Side-chain swaps in a nanobody against a Ramlibacter surface antigen protein

The target is a surface antigen domain-containing protein from Ramlibacter.

Target sequence: MQPLAWTLLAGLGVACPLAWSQGVRSAQDTPLAMFDDEDIRLMQGAIQQALDSGQRVEWRNDKTRSRGTATPSPAATENCRNLAVENRHKSKVGNMKYQFCKVDGTWKAVS

Starting nanobody sequence: QVQLQESGGGLVQAGGSLRLSCAASGNIRSLLAVGWYRQAPGKEREFVAAIIGDDLPIYADSVKGRFTISRDNAKNTVYLQMNSLKPEDTAVYYCASTKFKYWGQGTQVTVSS

The two are predicted to dock like this:
Amino acid sequence: MQPLAWTLLAGLGVACPLAWSQGVRSAQDTPLAMFDDEDIRLMQGAIQQALDSGQRVEWRNDKTRSRGTATPSPAATENCRNLAVENRHKSKVGNMKYQFCKVDGTWKAVS
Amino acid sequence: QVQLQESGGGLVQAGGSLRLSCAASGNIRSLLAVGWYRQAPGKEREFVAAIIGDDLPIYADSVKGRFTISRDNAKNTVYLQMNSLKPEDTAVYYCASTKFKYWGQGTQVTVSS
């Protein structure tokens, strides 16, 4: 009786399926992942406005209970700005920091 | 319907590079945002990078300067170029659309020290 390991089949059975849960992991921990298209467009607009004006911009979508801020600050290079982005979806909060530089009239993230 | 498929994972030594691909079976341009997420054993899934529209990348602080997200609409694919890999980058990497409406089954990245 050589179950086997050898039975690579036993290996397949170890894939253990339903017990350890196949739930949607992605939904739980990242505000950006939970944003709908309107949330994303609002965030894009706020980022663009903050980079253009050099001033903090807030956005909000009460339908999804999403919101965020884009807070620019000076970078060492004059065609660049640092940007702190806070996103919220319900009780979840994410914070990200970037540097954007203007290339051919368009802000591009460089870091 | 869009189906997403990750590829390009593997085993690499610290300091090395990998390029992950997220290929779509439908029109990837219909997805306003595509992101990369990762989950290491025993840890919560975390955001890595996203590309919004054609040209707005967003990166987590832990990967910025080392990872680059890009998109090739002609090939219907989003890429994650991962340079200067560290053991802490070891995880299963998933690409996903907004609200994880579409997402793949993941590709394993293992960085040995």

All structures here, and all judgments that a swap strengthens, weakens or preserves binding, are computed rather than measured.

Problem: For the Leu32Pro/Gly53Tyr/Ile58Lys design, indicate the direction of any predicted change in binding from the parent sequence, meaning the best design so far, here the starting nanobody.

Solution: Downward: predicted binding deteriorates sharply. In the parent, binder Leu32 in CDR1 rests against the target's helical Asp37, Ile40 and Arg41. In CDR2, Gly53 grazes target Gln44, and binder Ile58 meets target Met43, Met96 and Tyr98. The variant has no reliable pose. A charged lysine may suit that greasy patch poorly, but no one swap can be blamed.

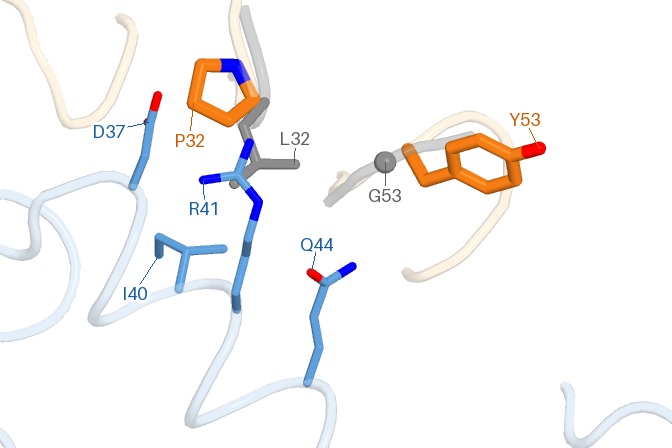
Leu32Pro/Gly53Tyr laid onto the parent's pose near target Asp37, Ile40, Arg41 and Gln44, with old side chains gray, new ones orange and target residues blue. In every panel, a dashed line is a polar contact in that particular model; the text goes by what most predictions agree on, which may be fewer bonds.

Problem: What is the predicted binding outcome of Leu32Glu?

Solution: A reduction. Glutamate keeps leucine's contacts with target Asp37, Ile40 and Arg41 and adds a salt bridge to the arginine. However, the binder shifts, and its framework lets go in places: Tyr37 loses target Ala33, and binder Phe47 loses target Thr30 and Met96. The bridge may not repay those losses or the cost of placing an acid beside target Asp37.

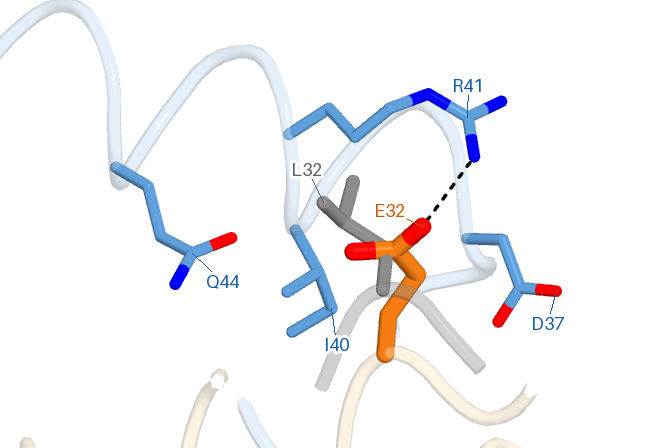
Leu32Glu with target Asp37, Ile40, Arg41 and Gln44.

Problem: Should we expect Leu56Met/Thr98Val/Phe100Pro to leave binding intact, or change it?

Solution: Change it, much for the worse, by prediction. The parent's Leu56, Thr98 and Phe100 touch target Phe100, Asp36 and Ala33, respectively, whereas the variant cannot be placed with confidence. Losing a hydroxyl near an acid or constraining CDR3 with proline might contribute.

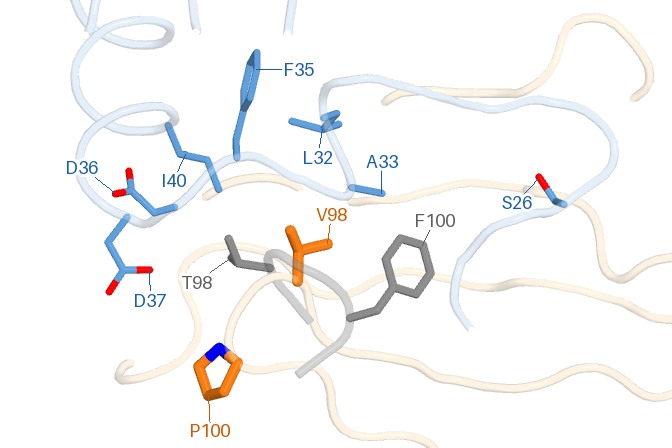
Thr98Val/Phe100Pro with target Ala33, Phe35, Asp36 and Asp37.

Problem: Would Leu32Phe/Tyr59Met/Phe100Trp tighten or loosen the modelled grip on the target?

Solution: Loosen it. Binder residue 32 trades target Asp37 for Gln44, residue 59 loses its light touch on target Met96 and Tyr98, and residue 100 stays on target Ala33. In the shifted pose, binder Pro57 gains a backbone hydrogen bond to target Tyr98, but binder Phe47 and Thr98 leave target Met96 and Asp36, respectively. The larger rings seem to rearrange the fit without improving it.

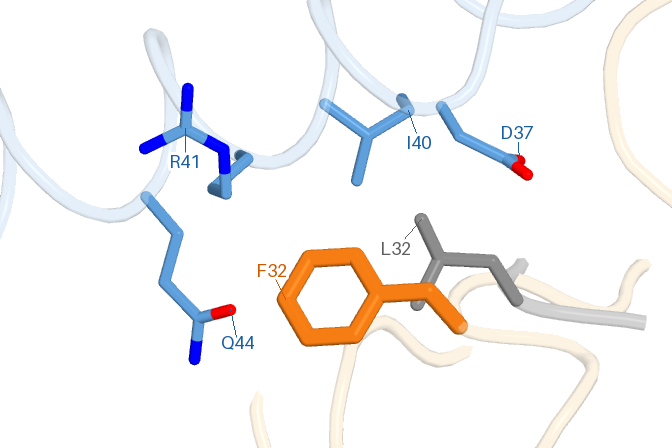
Leu32Phe with target Asp37, Ile40, Arg41 and Gln44.

Problem: Is Leu32Asp/Ile52Tyr/Lys99His predicted to bind worse than the parent sequence?

Solution: Yes, far worse. Besides replacing binder Leu32, this design alters Ile52, which lies against target Ile40 and Gln44. It also replaces binder Lys99, which runs along target Met34, Phe35 and Asp36 and shares a backbone hydrogen bond with target Ala33. No dependable pose emerges to show which change matters.

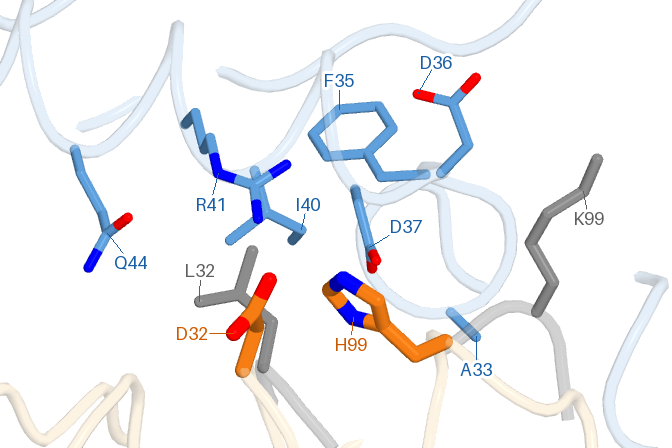
Leu32Asp/Lys99His laid onto the parent's pose near target Ala33, Asp36, Asp37 and Arg41.

Problem: If Ile58Asn/Thr98Ser/Lys99Glu were built, would it be expected to bind better than the parent sequence?

Solution: Probably not; it is predicted to fall far short. Its placement on the target is uncertain. Judging from the parent, polar asparagine may be a poor partner for target Met43, Met96 and Tyr98, and the new glutamate may be repelled by target Asp36, which binder Thr98 and Lys99 both touch.

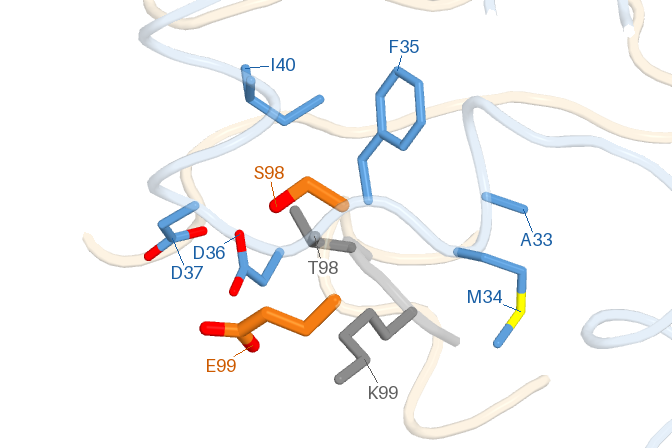
Thr98Ser/Lys99Glu laid onto the parent's pose near target Met34, Phe35, Asp36 and Asp37.

Problem: For Leu32Tyr, indicate the direction of any change in computed binding.

Solution: Downward: computed binding deteriorates. Tyrosine stays on target Ile40 and Arg41 and hydrogen-bonds to target Gln44, but gives up leucine's contact with target Asp37. As with glutamate, an added polar interaction brings no net benefit, suggesting that leucine's compact, nonpolar shape fits this helix better.

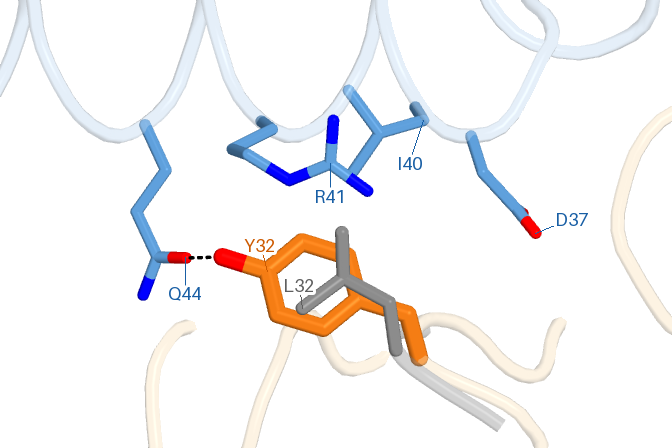
Leu32Tyr with target Asp37, Ile40, Arg41 and Gln44.

Problem: What binding outcome is predicted for Ala33Met?

Solution: An improvement. The binder's alanine, in CDR1, makes no lasting contact, while methionine reaches target Leu32 and Ile40. Its long, flexible side chain probably covers hydrophobic surface that alanine cannot. The pose adjusts, bringing binder Thr98 against target Asp37. The gain comes even though binder Phe47 loses target Met96, and target Ala33 loses both its backbone bond to binder Lys99 and its packing with binder Phe100. Ala33Met joins the parent sequence.

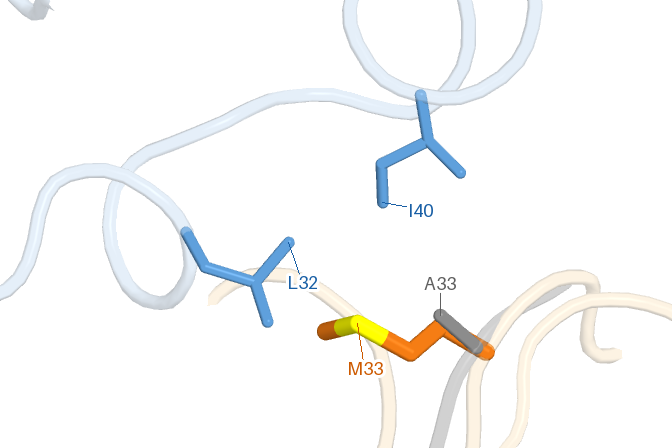
Ala33Met with target Leu32 and Ile40.

Problem: Should we expect Leu32Glu/Ile52Leu/Ile58Ser to preserve the new parent's binding, or change it?

Solution: Change it, with a large predicted loss. No trustworthy pose is found. The design repeats the unfavorable glutamate, reshapes binder residue 52, and puts a small polar serine where isoleucine meets target Leu32, Met96 and Tyr98. Reduced hydrophobic contact is a plausible cause.

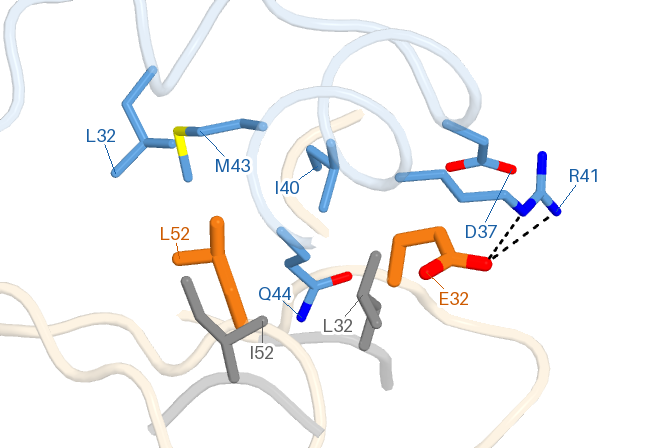
Leu32Glu/Ile52Leu with target Asp37, Ile40, Arg41, Met43 and Gln44.

Problem: Would Leu32Trp/Leu56Trp/Lys99Trp tighten or loosen the predicted grip?

Solution: Loosen it greatly. All three binder positions already touch the target: 32 at the helix bearing Ile40, 56 at target Phe100, and 99 along target Met34 to Asp36. Tryptophans may overcrowd these sites, although the model settles on no pose that could confirm it.

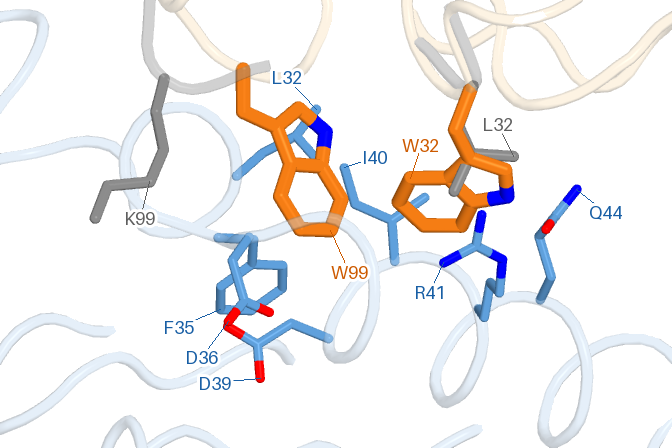
Leu32Trp/Lys99Trp laid onto the parent's pose near target Phe35, Asp36, Ile40 and Arg41.

Problem: Is Ile58Tyr/Thr98Ser/Phe100Asn computed to be worse at binding than the parent sequence?

Solution: No, it is predicted to be better. Binder Tyr58 retains target Leu32 and Met96 but not target Tyr98. Binder Ser98 keeps threonine's hydrogen bond to target Asp37 while shedding its packing against target Asp36, Asp37 and Ile40. Binder Phe100, which only brushes the target, becomes an asparagine with no stable contact.

The pose moves, taking binder Ile52 from target Ile40 to Leu32 and Met43. Binder Phe47 leaves target Leu32, and binder Lys64 loses its hydrogen bond to the target Lys97 backbone. A better-seated CDR2 could explain the gain, but no single swap can take the credit. All three enter the parent sequence alongside Ala33Met.

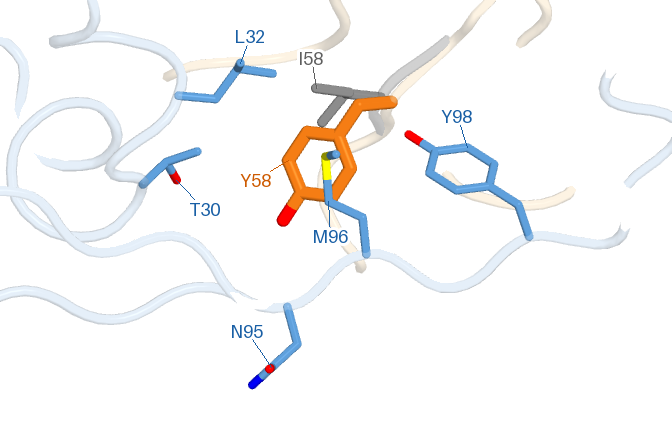
Ile58Tyr, with the earlier binder laid onto the new pose, near target Leu32, Met96 and Tyr98.

Problem: Assuming Leu32Phe/Asp55Glu/Ser98Arg were built, would it be expected to beat the parent sequence at binding?

Solution: Probably not; its predicted binding is far weaker. Binder Glu55 turns a marginal contact with target Lys108 into a salt bridge, and binder Arg98 forms another with target Asp37. Yet the pose shifts, binder Phe32 loses target Ile40 and Arg41, and binder Tyr37 and Lys99 leave target Ala33 and Asp36, respectively. The charge pairs apparently cannot compensate for a disturbed fit.

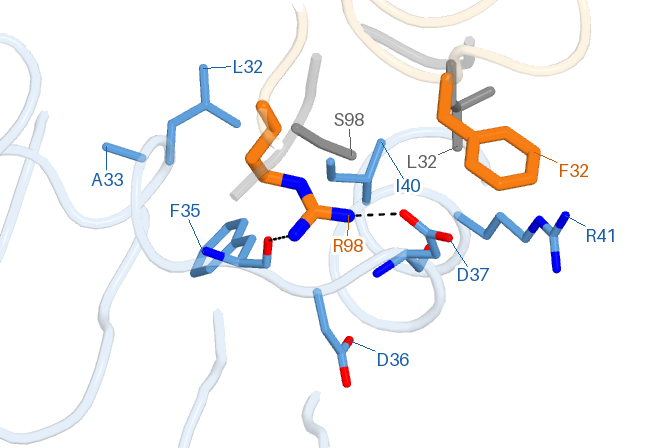
Leu32Phe/Ser98Arg with target Phe35, Asp36, Asp37, Ile40 and Arg41.

Problem: For Ser98Arg alone, which way, if any, does predicted binding move?

Solution: Steeply downward. Serine's hydrogen bond to target Asp37 disappears, and arginine instead bonds to the target Phe35 backbone and leans on target Asp36. Binder Tyr37 and Lys99 again lose those same partners. The long side chain seems to push the binder out of position, despite a charge that suits the acidic surroundings.

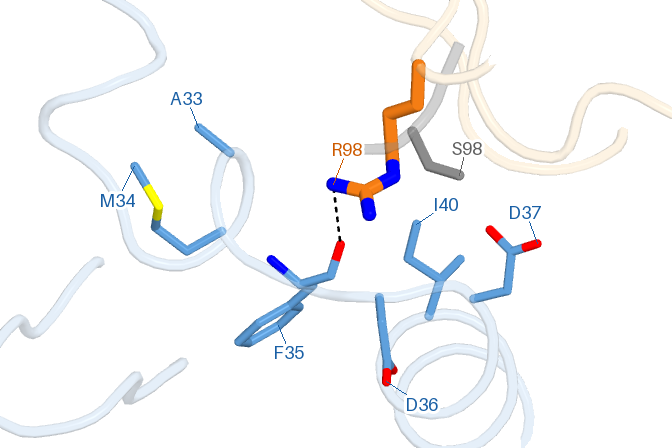
Ser98Arg with target Ala33, Phe35, Asp36 and Asp37.

Problem: What is the computed binding outcome of Asp55Trp?

Solution: A large reduction. Aspartate only skims target Lys108, whereas tryptophan lies against target Phe100. As the pose changes, binder Leu56 gains target Ile47, and binder Ile52 slips from target Met43 to Ile40. The big ring may gain its contact at the expense of how the rest of CDR2 sits, and losing the negative charge could also matter.

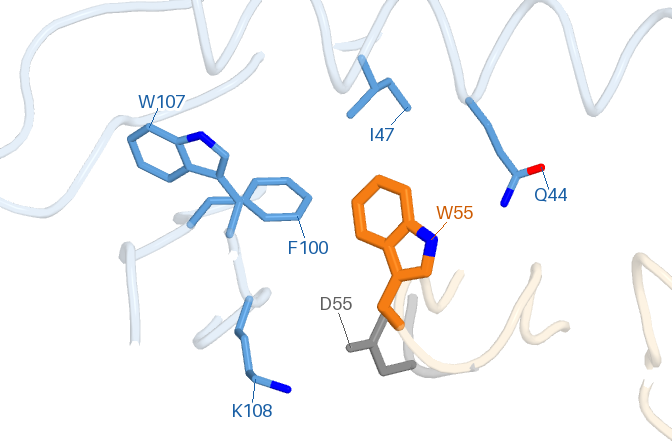
Asp55Trp with target Ile47, Phe100 and Lys108.

Problem: Should we expect binding to stay intact with Ile52Phe/Asp55Pro/Leu56Phe, or to change?

Solution: To change, and the prediction is far worse. In a shifted pose, binder residue 52 keeps target Met43 and Gln44 but loses Leu32, and residue 56 keeps target Phe100 but loses Tyr98. Proline gives up the faint contact with target Lys108. The rings may fit less well than branched aliphatic chains, or proline may distort the loop.

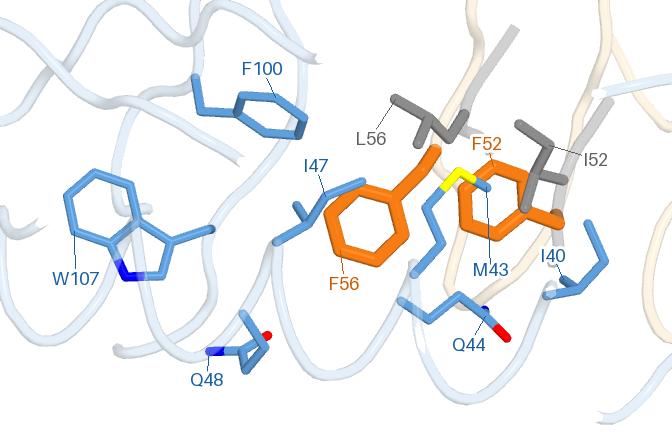
Ile52Phe/Leu56Phe with target Met43, Gln44, Ile47 and Phe100.

Problem: Would Tyr58Ala/Lys99Arg/Asn100Arg tighten or loosen the modelled grip?

Solution: Neither, likely. Alanine scarcely reaches tyrosine's partners, target Leu32 and Met96. Meanwhile, binder residue 99 moves from target Asp36 to a salt bridge with Asp37, residue 100 still has no steady partner, and the shifted binder brings Phe47 onto target Ala33. Gains and losses may cancel. The parent sequence is retained.

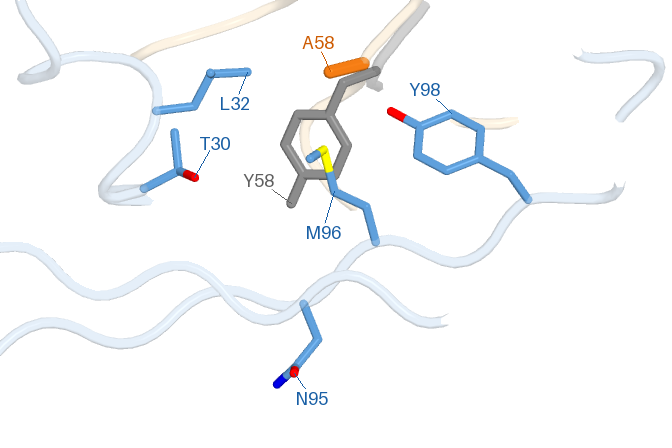
Tyr58Ala with target Leu32, Met96 and Tyr98.

Problem: Is Ser98His predicted to bind less well than the parent sequence?

Solution: Yes, much less well. Histidine touches target Ile40 and, like arginine, exchanges the hydrogen bond to target Asp37 for one to the target Phe35 backbone. The binder moves, and its Tyr37 leaves target Ala33. This site appears to favor a small side chain able to bond to the aspartate.

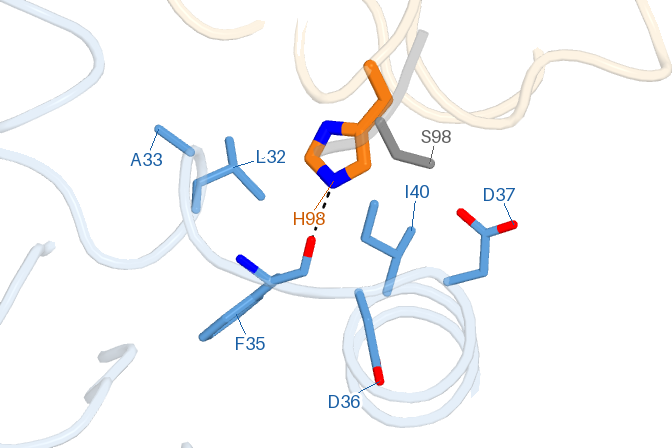
Ser98His with target Phe35, Asp37 and Ile40.

Problem: If Pro57Asn were built, should it be expected to outdo the parent sequence at binding?

Solution: Probably not; it is computed to fall far behind. Binder Pro57 makes a backbone hydrogen bond to Tyr98 on a target strand, which asparagine hardly touches. Binder Ile52 also slides from target Leu32 and Met43 to Ile40. Proline's rigid ring may hold CDR2 in a useful shape.

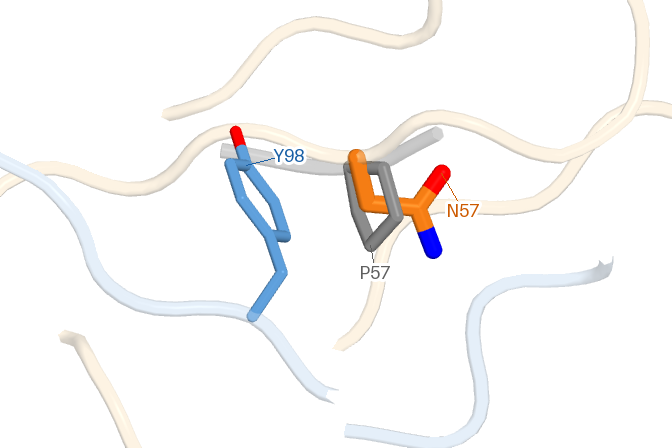
Pro57Asn with target Tyr98.

Problem: For Pro57Tyr, indicate the direction of any predicted change in binding.

Solution: Downward, by a wide margin. The backbone hydrogen bond to target Tyr98 survives, but the pose shifts and binder Leu56 loses target Phe100. That bond alone therefore seems insufficient to explain proline's value, while control of loop shape would fit both replacements.

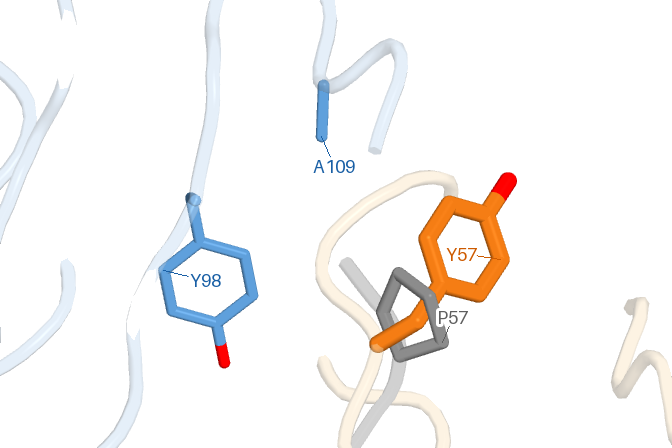
Pro57Tyr with target Tyr98 and Ala109.

The best design overall is Ala33Met/Ile58Tyr/Thr98Ser/Phe100Asn. It has a confidently modelled interface and is predicted to bind far better than the starting nanobody.

Final sequence: QVQLQESGGGLVQAGGSLRLSCAASGNIRSLLMVGWYRQAPGKEREFVAAIIGDDLPYYADSVKGRFTISRDNAKNTVYLQMNSLKPEDTAVYYCASSKNKYWGQGTQVTVSS

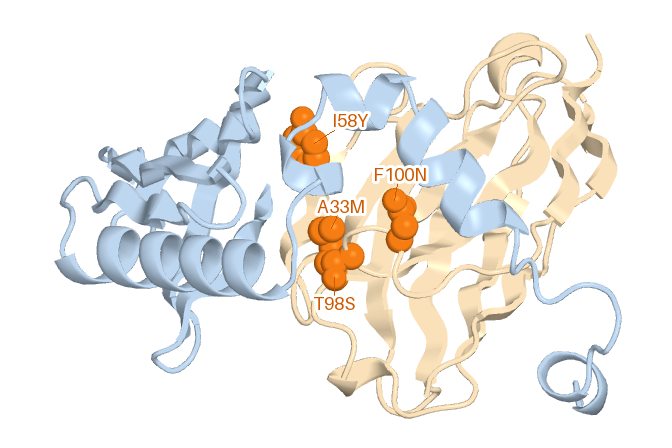
The whole final complex, with the target pale blue, the binder pale orange and side chains that differ from the start as orange spheres.

Against this target, the predictions favor aliphatic side chains at the heart of the interface. In CDR1, that means Leu32 against target Asp37, Ile40 and Arg41, and binder Met33 reaching target Leu32 and Ile40. In CDR2, they favor proline at 57 and, on evidence from combined swaps only, isoleucine at 52 against target Leu32, Met43 and Gln44 and leucine at 56 against target Tyr98 and Phe100. Binder Tyr58 covers target Leu32 and Met96, although alanine is tolerated there alongside arginines at 99 and 100.

In CDR3, the predictions favor a small hydroxyl side chain at 98 that bonds to target Asp37. The better designs keep a basic residue at 99 near target Asp36 and Asp37, and need no contact from position 100. The changes to avoid are acidic or aromatic residues at binder position 32, tryptophan at 55, replacement of Pro57 and bulk at 98. A new salt bridge or hydrogen bond is no assurance of better predicted binding when existing contacts are lost along the way.